The target is a CYTH domain-containing protein.

Target sequence: MAREIERKWVVDRPMIPWYAIDMFEEELEHQEQWYVDGIRYRHCEDYYGSHWYIKTIKTGFGLDREEIETDMEHDEFWKIVNNQNSKPVRKTRYKIPCEDVTIEVDLMEDFPCVYAEIEFNSVEEALAFDKIPYWFKEEVTNDTNHSMYAYFMRYNDE

Starting binder sequence: PLTEEEKKERREKMKEILSKLLYLLAAPGESDKEEILRLMAQMEALYPDSDDPFDKEVLRGVMKDFEEQTGVKVASPGHILHGNFSREEVLKQ

The two are predicted to dock like this:
């Protein structure tokens, strides 16, 4: 069980420094994820073609949440998600080092939106962090409508 | 001409410098302007005769963002710190 302390923003896509994306391109991950019975199942592929699979249980909401992450075997993962008859939420994640933090920029593959997330070591650090990049727009840390779960539910709502 | 290992080392140094620049460029104060210039000069010094246009484009991109965030236009960061431009003039802009 680990704590996840993170803040999230909508990103102004035209304002993203192109060199931040291009210079750290080798750190990207393609991610696709399903939600089944409150559990997140994520398939990840890195720049070099390595794949891994993670199931995640999160409890709580907003800035400070607990989570349990478990690596899954390939066959177990696909057996679960293929049985669901649902479409995954897909995104390309860039991991941009920014001094002592890493900015995770999520370009949604099937939606015209971009998000940035920063994870912190403590609530105190998260609340004190004030070097907000000029290309970040509204902070949406506590807005569940901007969660990947909300996108999954809308994407799979006829 | 640089070896493949030297090119890789140069690229890793660029990433390290850029990580610091992205942090400072988020909301630069007056004391940050000098440090940003030093970091840009380090980037410039990594390819005085480089044939790789991507690396020079990265520096130009950073310099453009510096101008947009601070109002300070810089043609050559290394020249300002080590050449004909005074540090005092850079800090006044």
């Amino acid at each position: 069980m680990a704590r996840e302390i993170e803040r999230k923003w909508v990103v102004d896509r035209p304002m993203i420094p192109w060199y931040a994306i291009d210079m750290f391109e080798e750190e990207l991950e393609h991610q696709e994820q399903w939600y089944v019975d409150g559990i997140r199942y994520r398939h990840c592929e890195d720049y070099y073609g390595s794949h891994w699979y993670i199931k995640t249980i999160k409890t709580g909401f907003g800035l400070d949440r607990e989570e349990i992450e478990t690596d899954m075997e390939h066959d177990e993962f696909w057996k679960i998600v293929n049985n669901q008859n649902s479409k995954p939420v897909r995104k390309t994640r860039y991991k941009i080092p920014c001094e002592d933090v890493t900015i995770e920029v999520d370009l949604m593959e099937d939606f015209p939106c971009v998000y940035a997330e920063i994870e912190f070591n403590s609530v105190e650090e998260a609340l004190a962090f004030d070097k907000i990049p000029y290309w970040f727009k509204e902070e949406v840390t506590n807005d569940t409508n901007h969660s990947m779960y909300a996108y999954f539910m809308r994407y799979n709502d006829e | 001409p640089l070896t493949e290992e030297e090119k890789k080392e140069r690229r890793e140094k660029m990433k390290e410098i850029l990580s610091k620049l992205l942090y400072l460029l988020a909301a630069p104060g007056e004391s940050d302007k000098e440090e940003i210039l030093r970091l840009m000069a380090q980037m410039e010094a990594l390819y005085p005769d480089s044939d790789d246009p991507f690396d020079k484009e990265v520096l130009r991109g950073v310099m453009k963002d510096f101008e947009e965030q601070t109002g300070v236009k810089v043609a050559s960061p290394g020249h300002i710190l080590h050449g004909n431009f005074s540090r005092e003039e850079v800090l006044k802009q």

All structures and binding changes described here are computed predictions, not laboratory measurements.

We begin with R11D+K15N+L25F, on the binder's first helix. Arg11 rests on target Met23, Lys15 lies against target Met23 and Phe24 and pairs with Glu26, and Leu25 grazes target Tyr19 and Tyr134. Predicted binding is far down on the starting design, our baseline. Phe25 reaches Tyr134, but the shorter Asp11 and Asn15 largely let go of Met23, and the Glu26 salt bridge disappears, plausibly costing more than the ring adds.

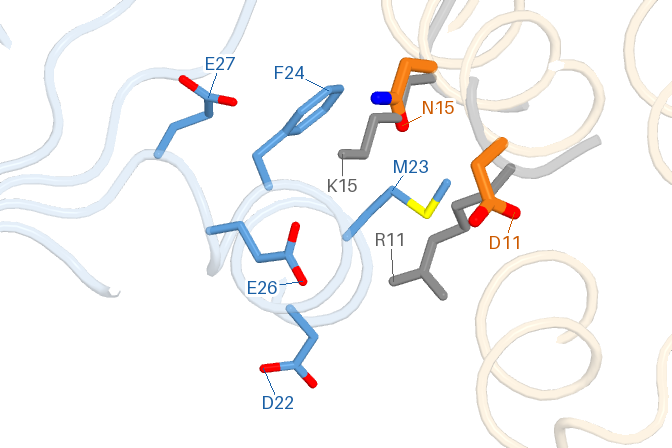
K15N and R11D near target Met23, Phe24 and Glu26, with old side chains gray, new ones orange and target residues blue. Here and below, any dashes link polar atoms that lie close in one sampled model; only those that persist from model to model count as bonds in the text.

In Y23L+V58A+Q69K, binder Tyr23 starts out against target Cys98, Glu99 and Lys131, Val58 against Trp18, Tyr19 and Met23, and Gln69 against Tyr134. Binding drops in the model. Lys69 still meets Tyr134, but Leu23 keeps only Cys98 and Ala58 scarcely reaches Tyr19. Thinner packing is the likely cause, though no single swap can be blamed.

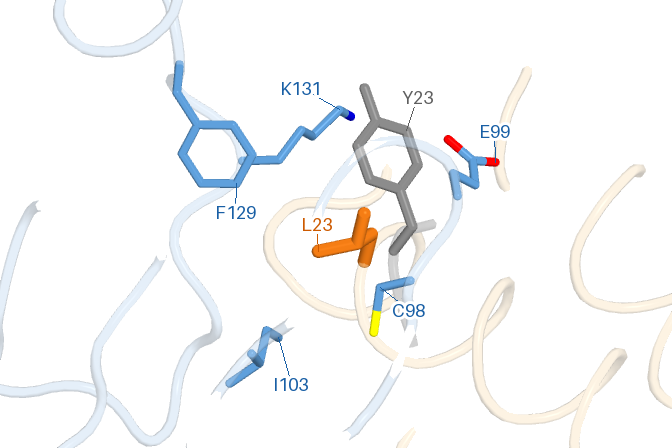
Y23L beside target Cys98, Glu99 and Lys131.

K15R+D65E+Q69K revisits binder Lys15 and Gln69 and lengthens Asp65, which hydrogen-bonds to target Tyr19 and Tyr134. The modelled complex seems much more loosely bound. Arg15 bonds to the target's Met23 backbone and trades Glu26 for Glu27, Glu65 keeps its hydrogen bonds while its packing moves from Tyr19 to Tyr134, and Lys69 stays on Tyr134. These contacts don't explain so large a fall.

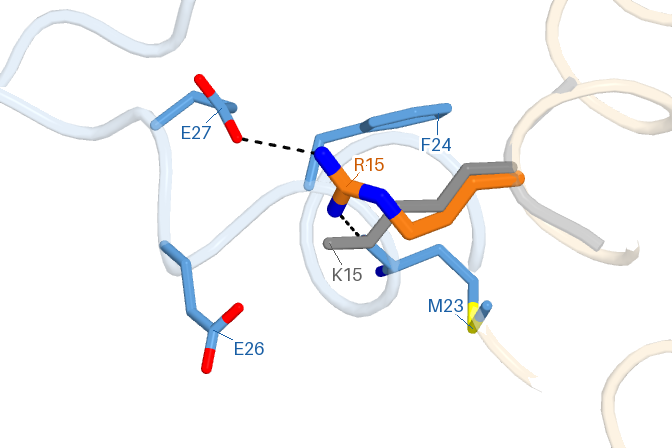
K15R with target Met23, Phe24, Glu26 and Glu27.

L18S replaces a first-helix leucine nestled among target Tyr19, Met23 and Phe24. Predicted affinity worsens sharply. Ser18 touches only Met23, and next door binder Ser19 loses its hydrogen bonds to target Glu99. A small hydroxyl side chain presumably cannot cover this greasy patch or keep the helix seated.

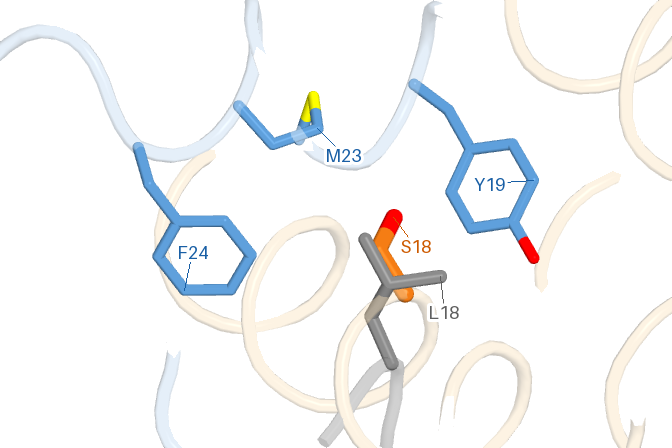
L18S facing target Tyr19, Met23 and Phe24.

P28K alters the binder loop after the first helix, where Pro28 just brushes target Lys131. Computed binding is diminished. Lys28 finds no steady partner, and Lys131 loses both its hydrogen bond to the binder's Ala27 backbone and its salt bridge to binder Asp32. A positive charge near the target lysine may disturb that arrangement.

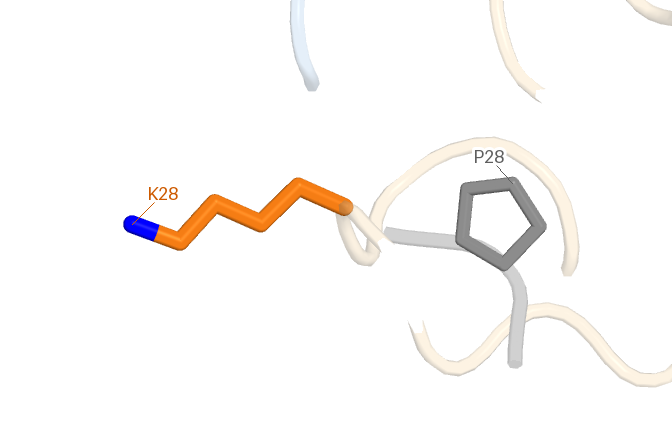
P28K, with the old binder laid onto the new pose and no target residue close enough to draw.

D32T swaps the second-helix aspartate that pairs with target Lys131. Predicted affinity declines. Thr32 makes no lasting contact, and the binder loop loses its Ala27 bond to Lys131 and its Ala26 packing on target Pro133. The charge pair probably holds the lysine where the loop can meet it.

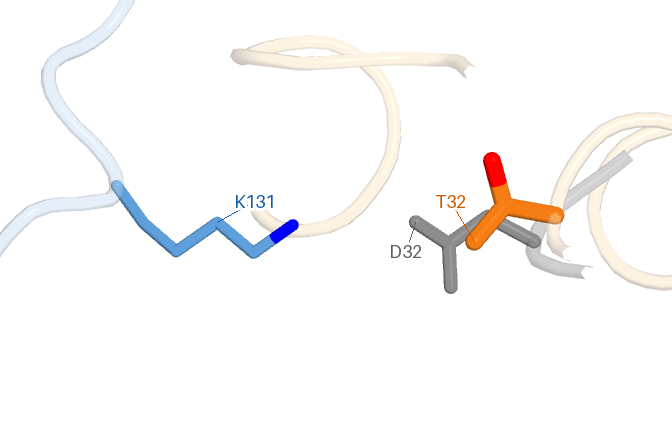
D32T opposite target Lys131.

Next comes E16K+A27N+F54L. Binder Glu16 has no steady partner, Ala27 bonds through its backbone to target Lys131, and third-helix Phe54 lies on target Asp22 and Met23. Predicted binding is about level with the baseline. Lys16 stays free, Asn27 preserves the backbone bond, and Leu54 covers target Trp18 and Met23, so a different hydrophobe appears tolerable in this combination.

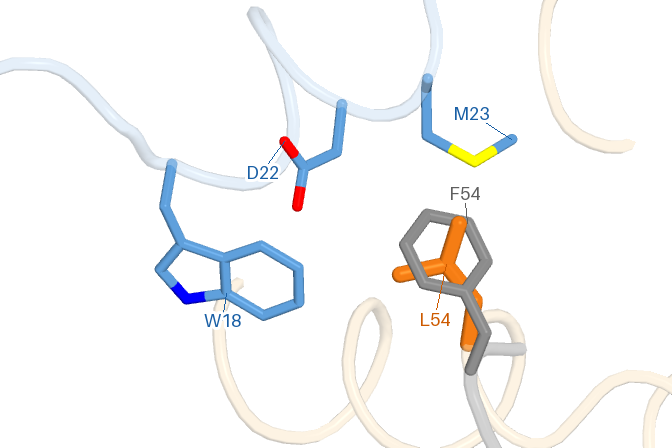
F54L against target Trp18, Asp22 and Met23.

L25K+A26S+V62I changes the lightly engaged binder Leu25, along with Ala26, which sits on target Lys131 and Pro133, and Val62, which sits on target Tyr19. Modelled binding drops steeply. The pose shifts, with Lys25 against Lys131, Ser26 on Tyr134 and backbone-bonded to target Ile132, and Ile62 still on Tyr19. Binder Ser19 loses its bonds to target Glu99, so the new loop contacts may come at the first helix's expense.

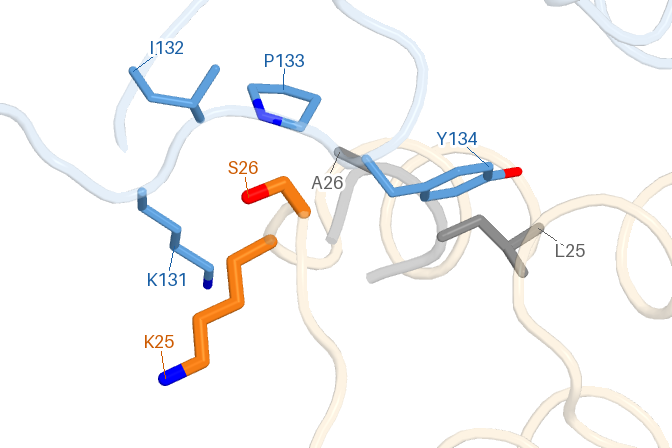
A26S and L25K near target Lys131 through Tyr134, with the old binder laid onto the new pose.

P28V returns to the binder proline at the edge of target Lys131. The predicted complex seems about as tightly bound as the baseline. Valine makes no steady contact, while binder Ala26 gains a backbone bond to target Tyr134. The proline ring thus looks dispensable, which suggests the earlier trouble came from lysine itself.

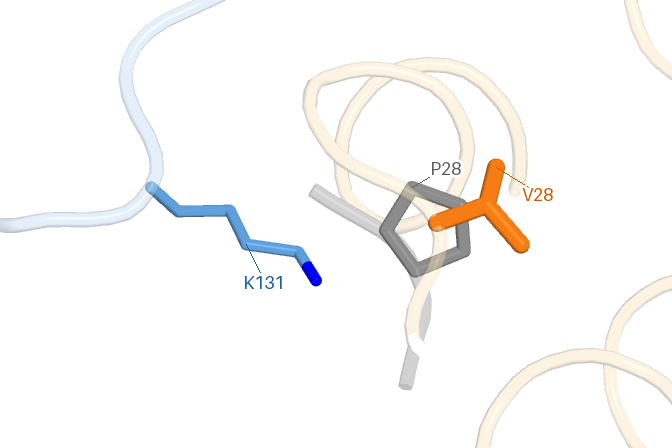
P28V near target Lys131.

S19N+A27L+V62L involves binder Ser19, which hydrogen-bonds to the target backbone at Pro97 and Glu99, Ala27 beside target Lys131, and Val62 on target Tyr19. Predicted affinity worsens greatly. The binder has no reliable placement, so new contacts can't be read. Asparagine may crowd the serine's close fit, but either leucine could also be responsible.

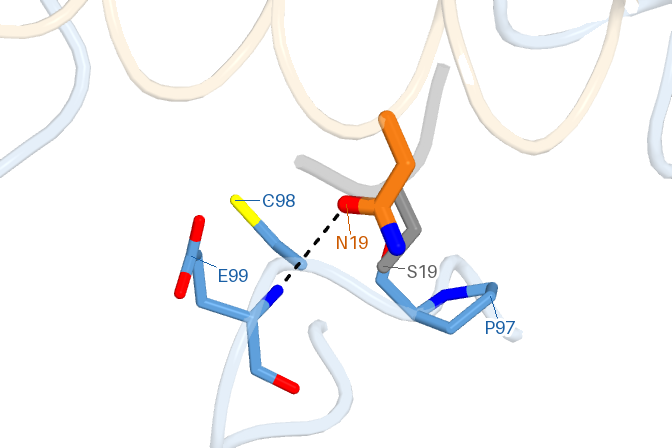
S19N beside target Pro97, Cys98 and Glu99.

In L18M+K20N+D32L, binder Leu18 starts on the target's Met23 patch, Lys20 skims target Glu99, and Asp32 pairs with target Lys131. Computed binding is severely diminished. Again the docking is too uncertain to interpret. Leucine cannot form Asp32's salt bridge, which fits the threonine result, but methionine's effect at 18 remains unknown.

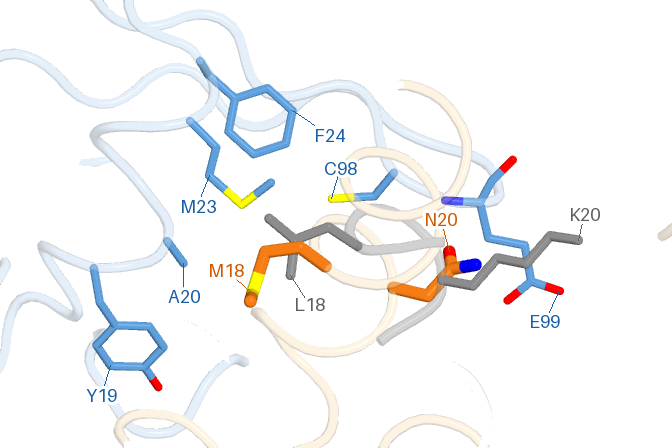
L18M and K20N near target Tyr19, Met23, Phe24 and Glu99.

V58Y puts a ring in place of the third-helix valine touching target Trp18, Tyr19 and Met23. Predicted affinity holds roughly steady. Tyr58 keeps those partners and adds packing and a hydrogen bond with target Asp22. There seems to be room here, but extra contact need not bring a gain, and the baseline keeps valine.

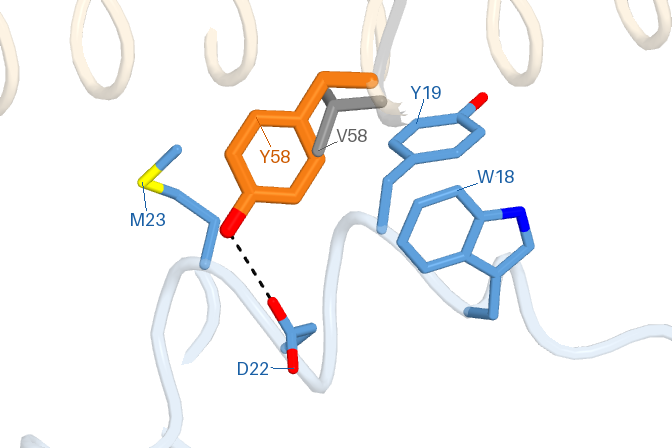
V58Y among target Trp18, Tyr19, Asp22 and Met23.

L18K+P28L+V62N swaps binder Leu18 and Val62, both in contact with target Tyr19, and the peripheral Pro28. Predicted binding is far below the baseline. No dependable pose emerges. Putting a charge and an amide against a hydrophobic surface is the likeliest problem, consistent with L18S.

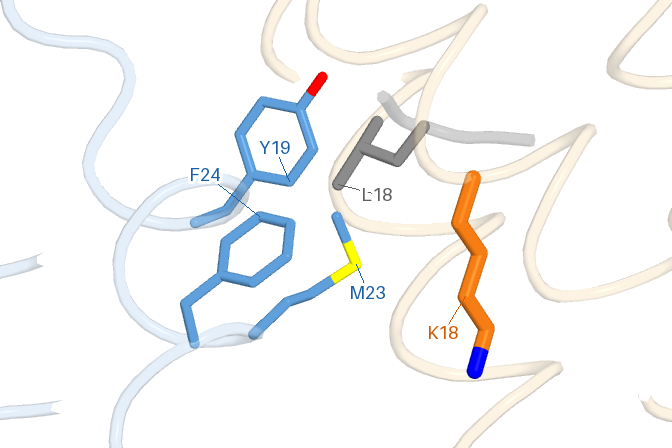
L18K facing target Tyr19, Met23 and Phe24.

A26G removes the loop methyl group that rests on target Lys131 and Pro133. Binding rises in the model, and this becomes the baseline. Gly26 forms a backbone-to-backbone bond with target Tyr134, while binder Ala27 now packs on Lys131 and binder Leu22 on target Pro17. That Tyr134 bond also appeared with P28V, without benefit, so glycine's freedom to let the loop settle may matter more.

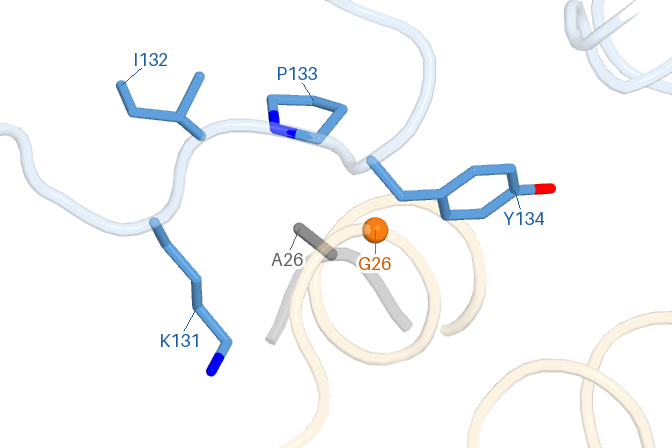
A26G alongside target Lys131 through Tyr134.

On the Gly26 baseline, A27N replaces an alanine that both packs on target Lys131 and bonds to it through the backbone. The modelled complex seems more loosely bound. Asn27 retains the bond but not the packing, and binder Leu22 and Val58 slip off target Pro17 and Trp18, respectively. In this setting the amide apparently finds nothing to compensate.

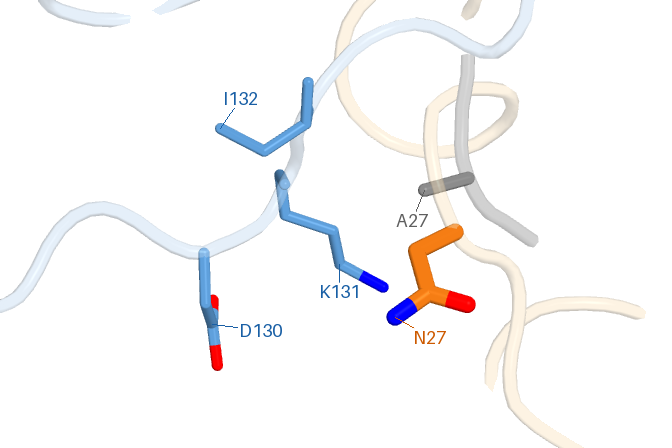
A27N near target Asp130, Lys131 and Ile132.

A27N+E57Y+Q69E, also built on Gly26, combines that swap at Ala27 with two on the binder's third helix, where Glu57 touches target Trp18 and Gln69 touches target Tyr134. Predicted affinity improves, and all three are kept. Asn27 now hydrogen-bonds to target Asp130, Lys131 and Ile132. Tyr57 packs on target Tyr19 and Asp22, bonding to the former's backbone and to the latter, while Glu69 lies on target Pro133 and Tyr134 and bonds to the Tyr134 backbone. Gly26 loses its own Tyr134 bond. Since A27N alone was unfavorable, the third-helix swaps probably supply the gain or reposition the loop to suit asparagine, but their shares can't be separated.

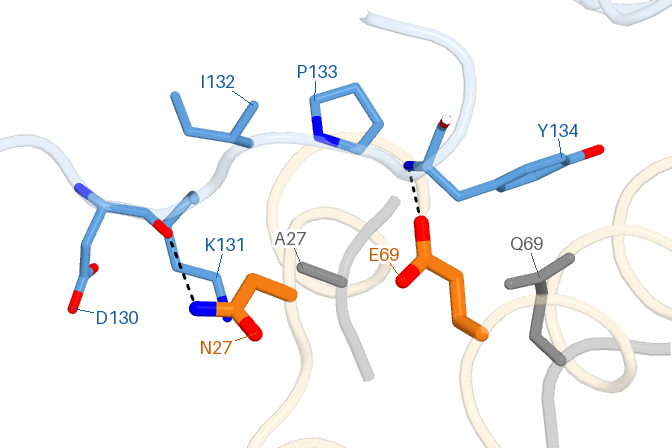
A27N and Q69E along target Asp130 through Tyr134.

This variant is the best overall, carrying A26G+A27N+E57Y+Q69E. Its interface is confidently modelled, and its predicted binding is far better than the starting design's.

Final binder sequence: PLTEEEKKERREKMKEILSKLLYLLGNPGESDKEEILRLMAQMEALYPDSDDPFDKYVLRGVMKDFEEETGVKVASPGHILHGNFSREEVLKQ

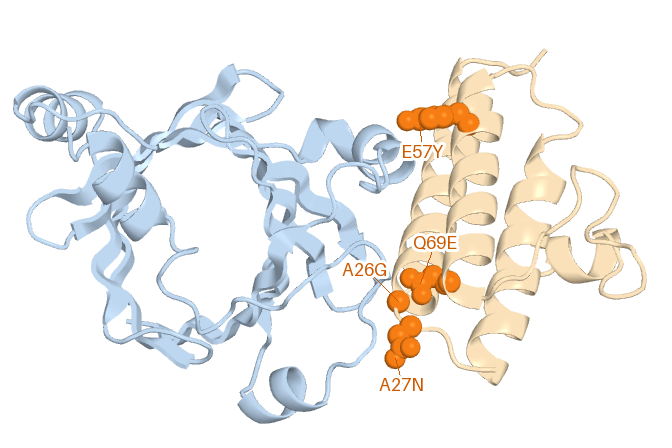
The whole final complex, with the target pale blue, the binder pale orange and side chains that differ from the start as orange spheres.

The predictions favor a binder that covers the target's Tyr19, Met23 and Phe24 with hydrophobic side chains, above all Leu18, supported by Phe54, Val62 and a valine or tyrosine at 58. They also favor an acid at binder position 32 to hold target Lys131, and glycine at 26 so the loop can lie close by. Less directly, they support keeping the binder's long Arg11 and Lys15 over Met23, small Ser19 against the target backbone at Pro97 and Glu99, aromatic Tyr23 reaching Lys131, and Asp65 between target Tyr19 and Tyr134. Binder Tyr57, Glu69 and Asn27 are favored as a set. The swaps to avoid are small polar or charged residues at 18, loss of the charge at 32, lysine at 28, and asparagine at 27 added to the Gly26 design without its partners.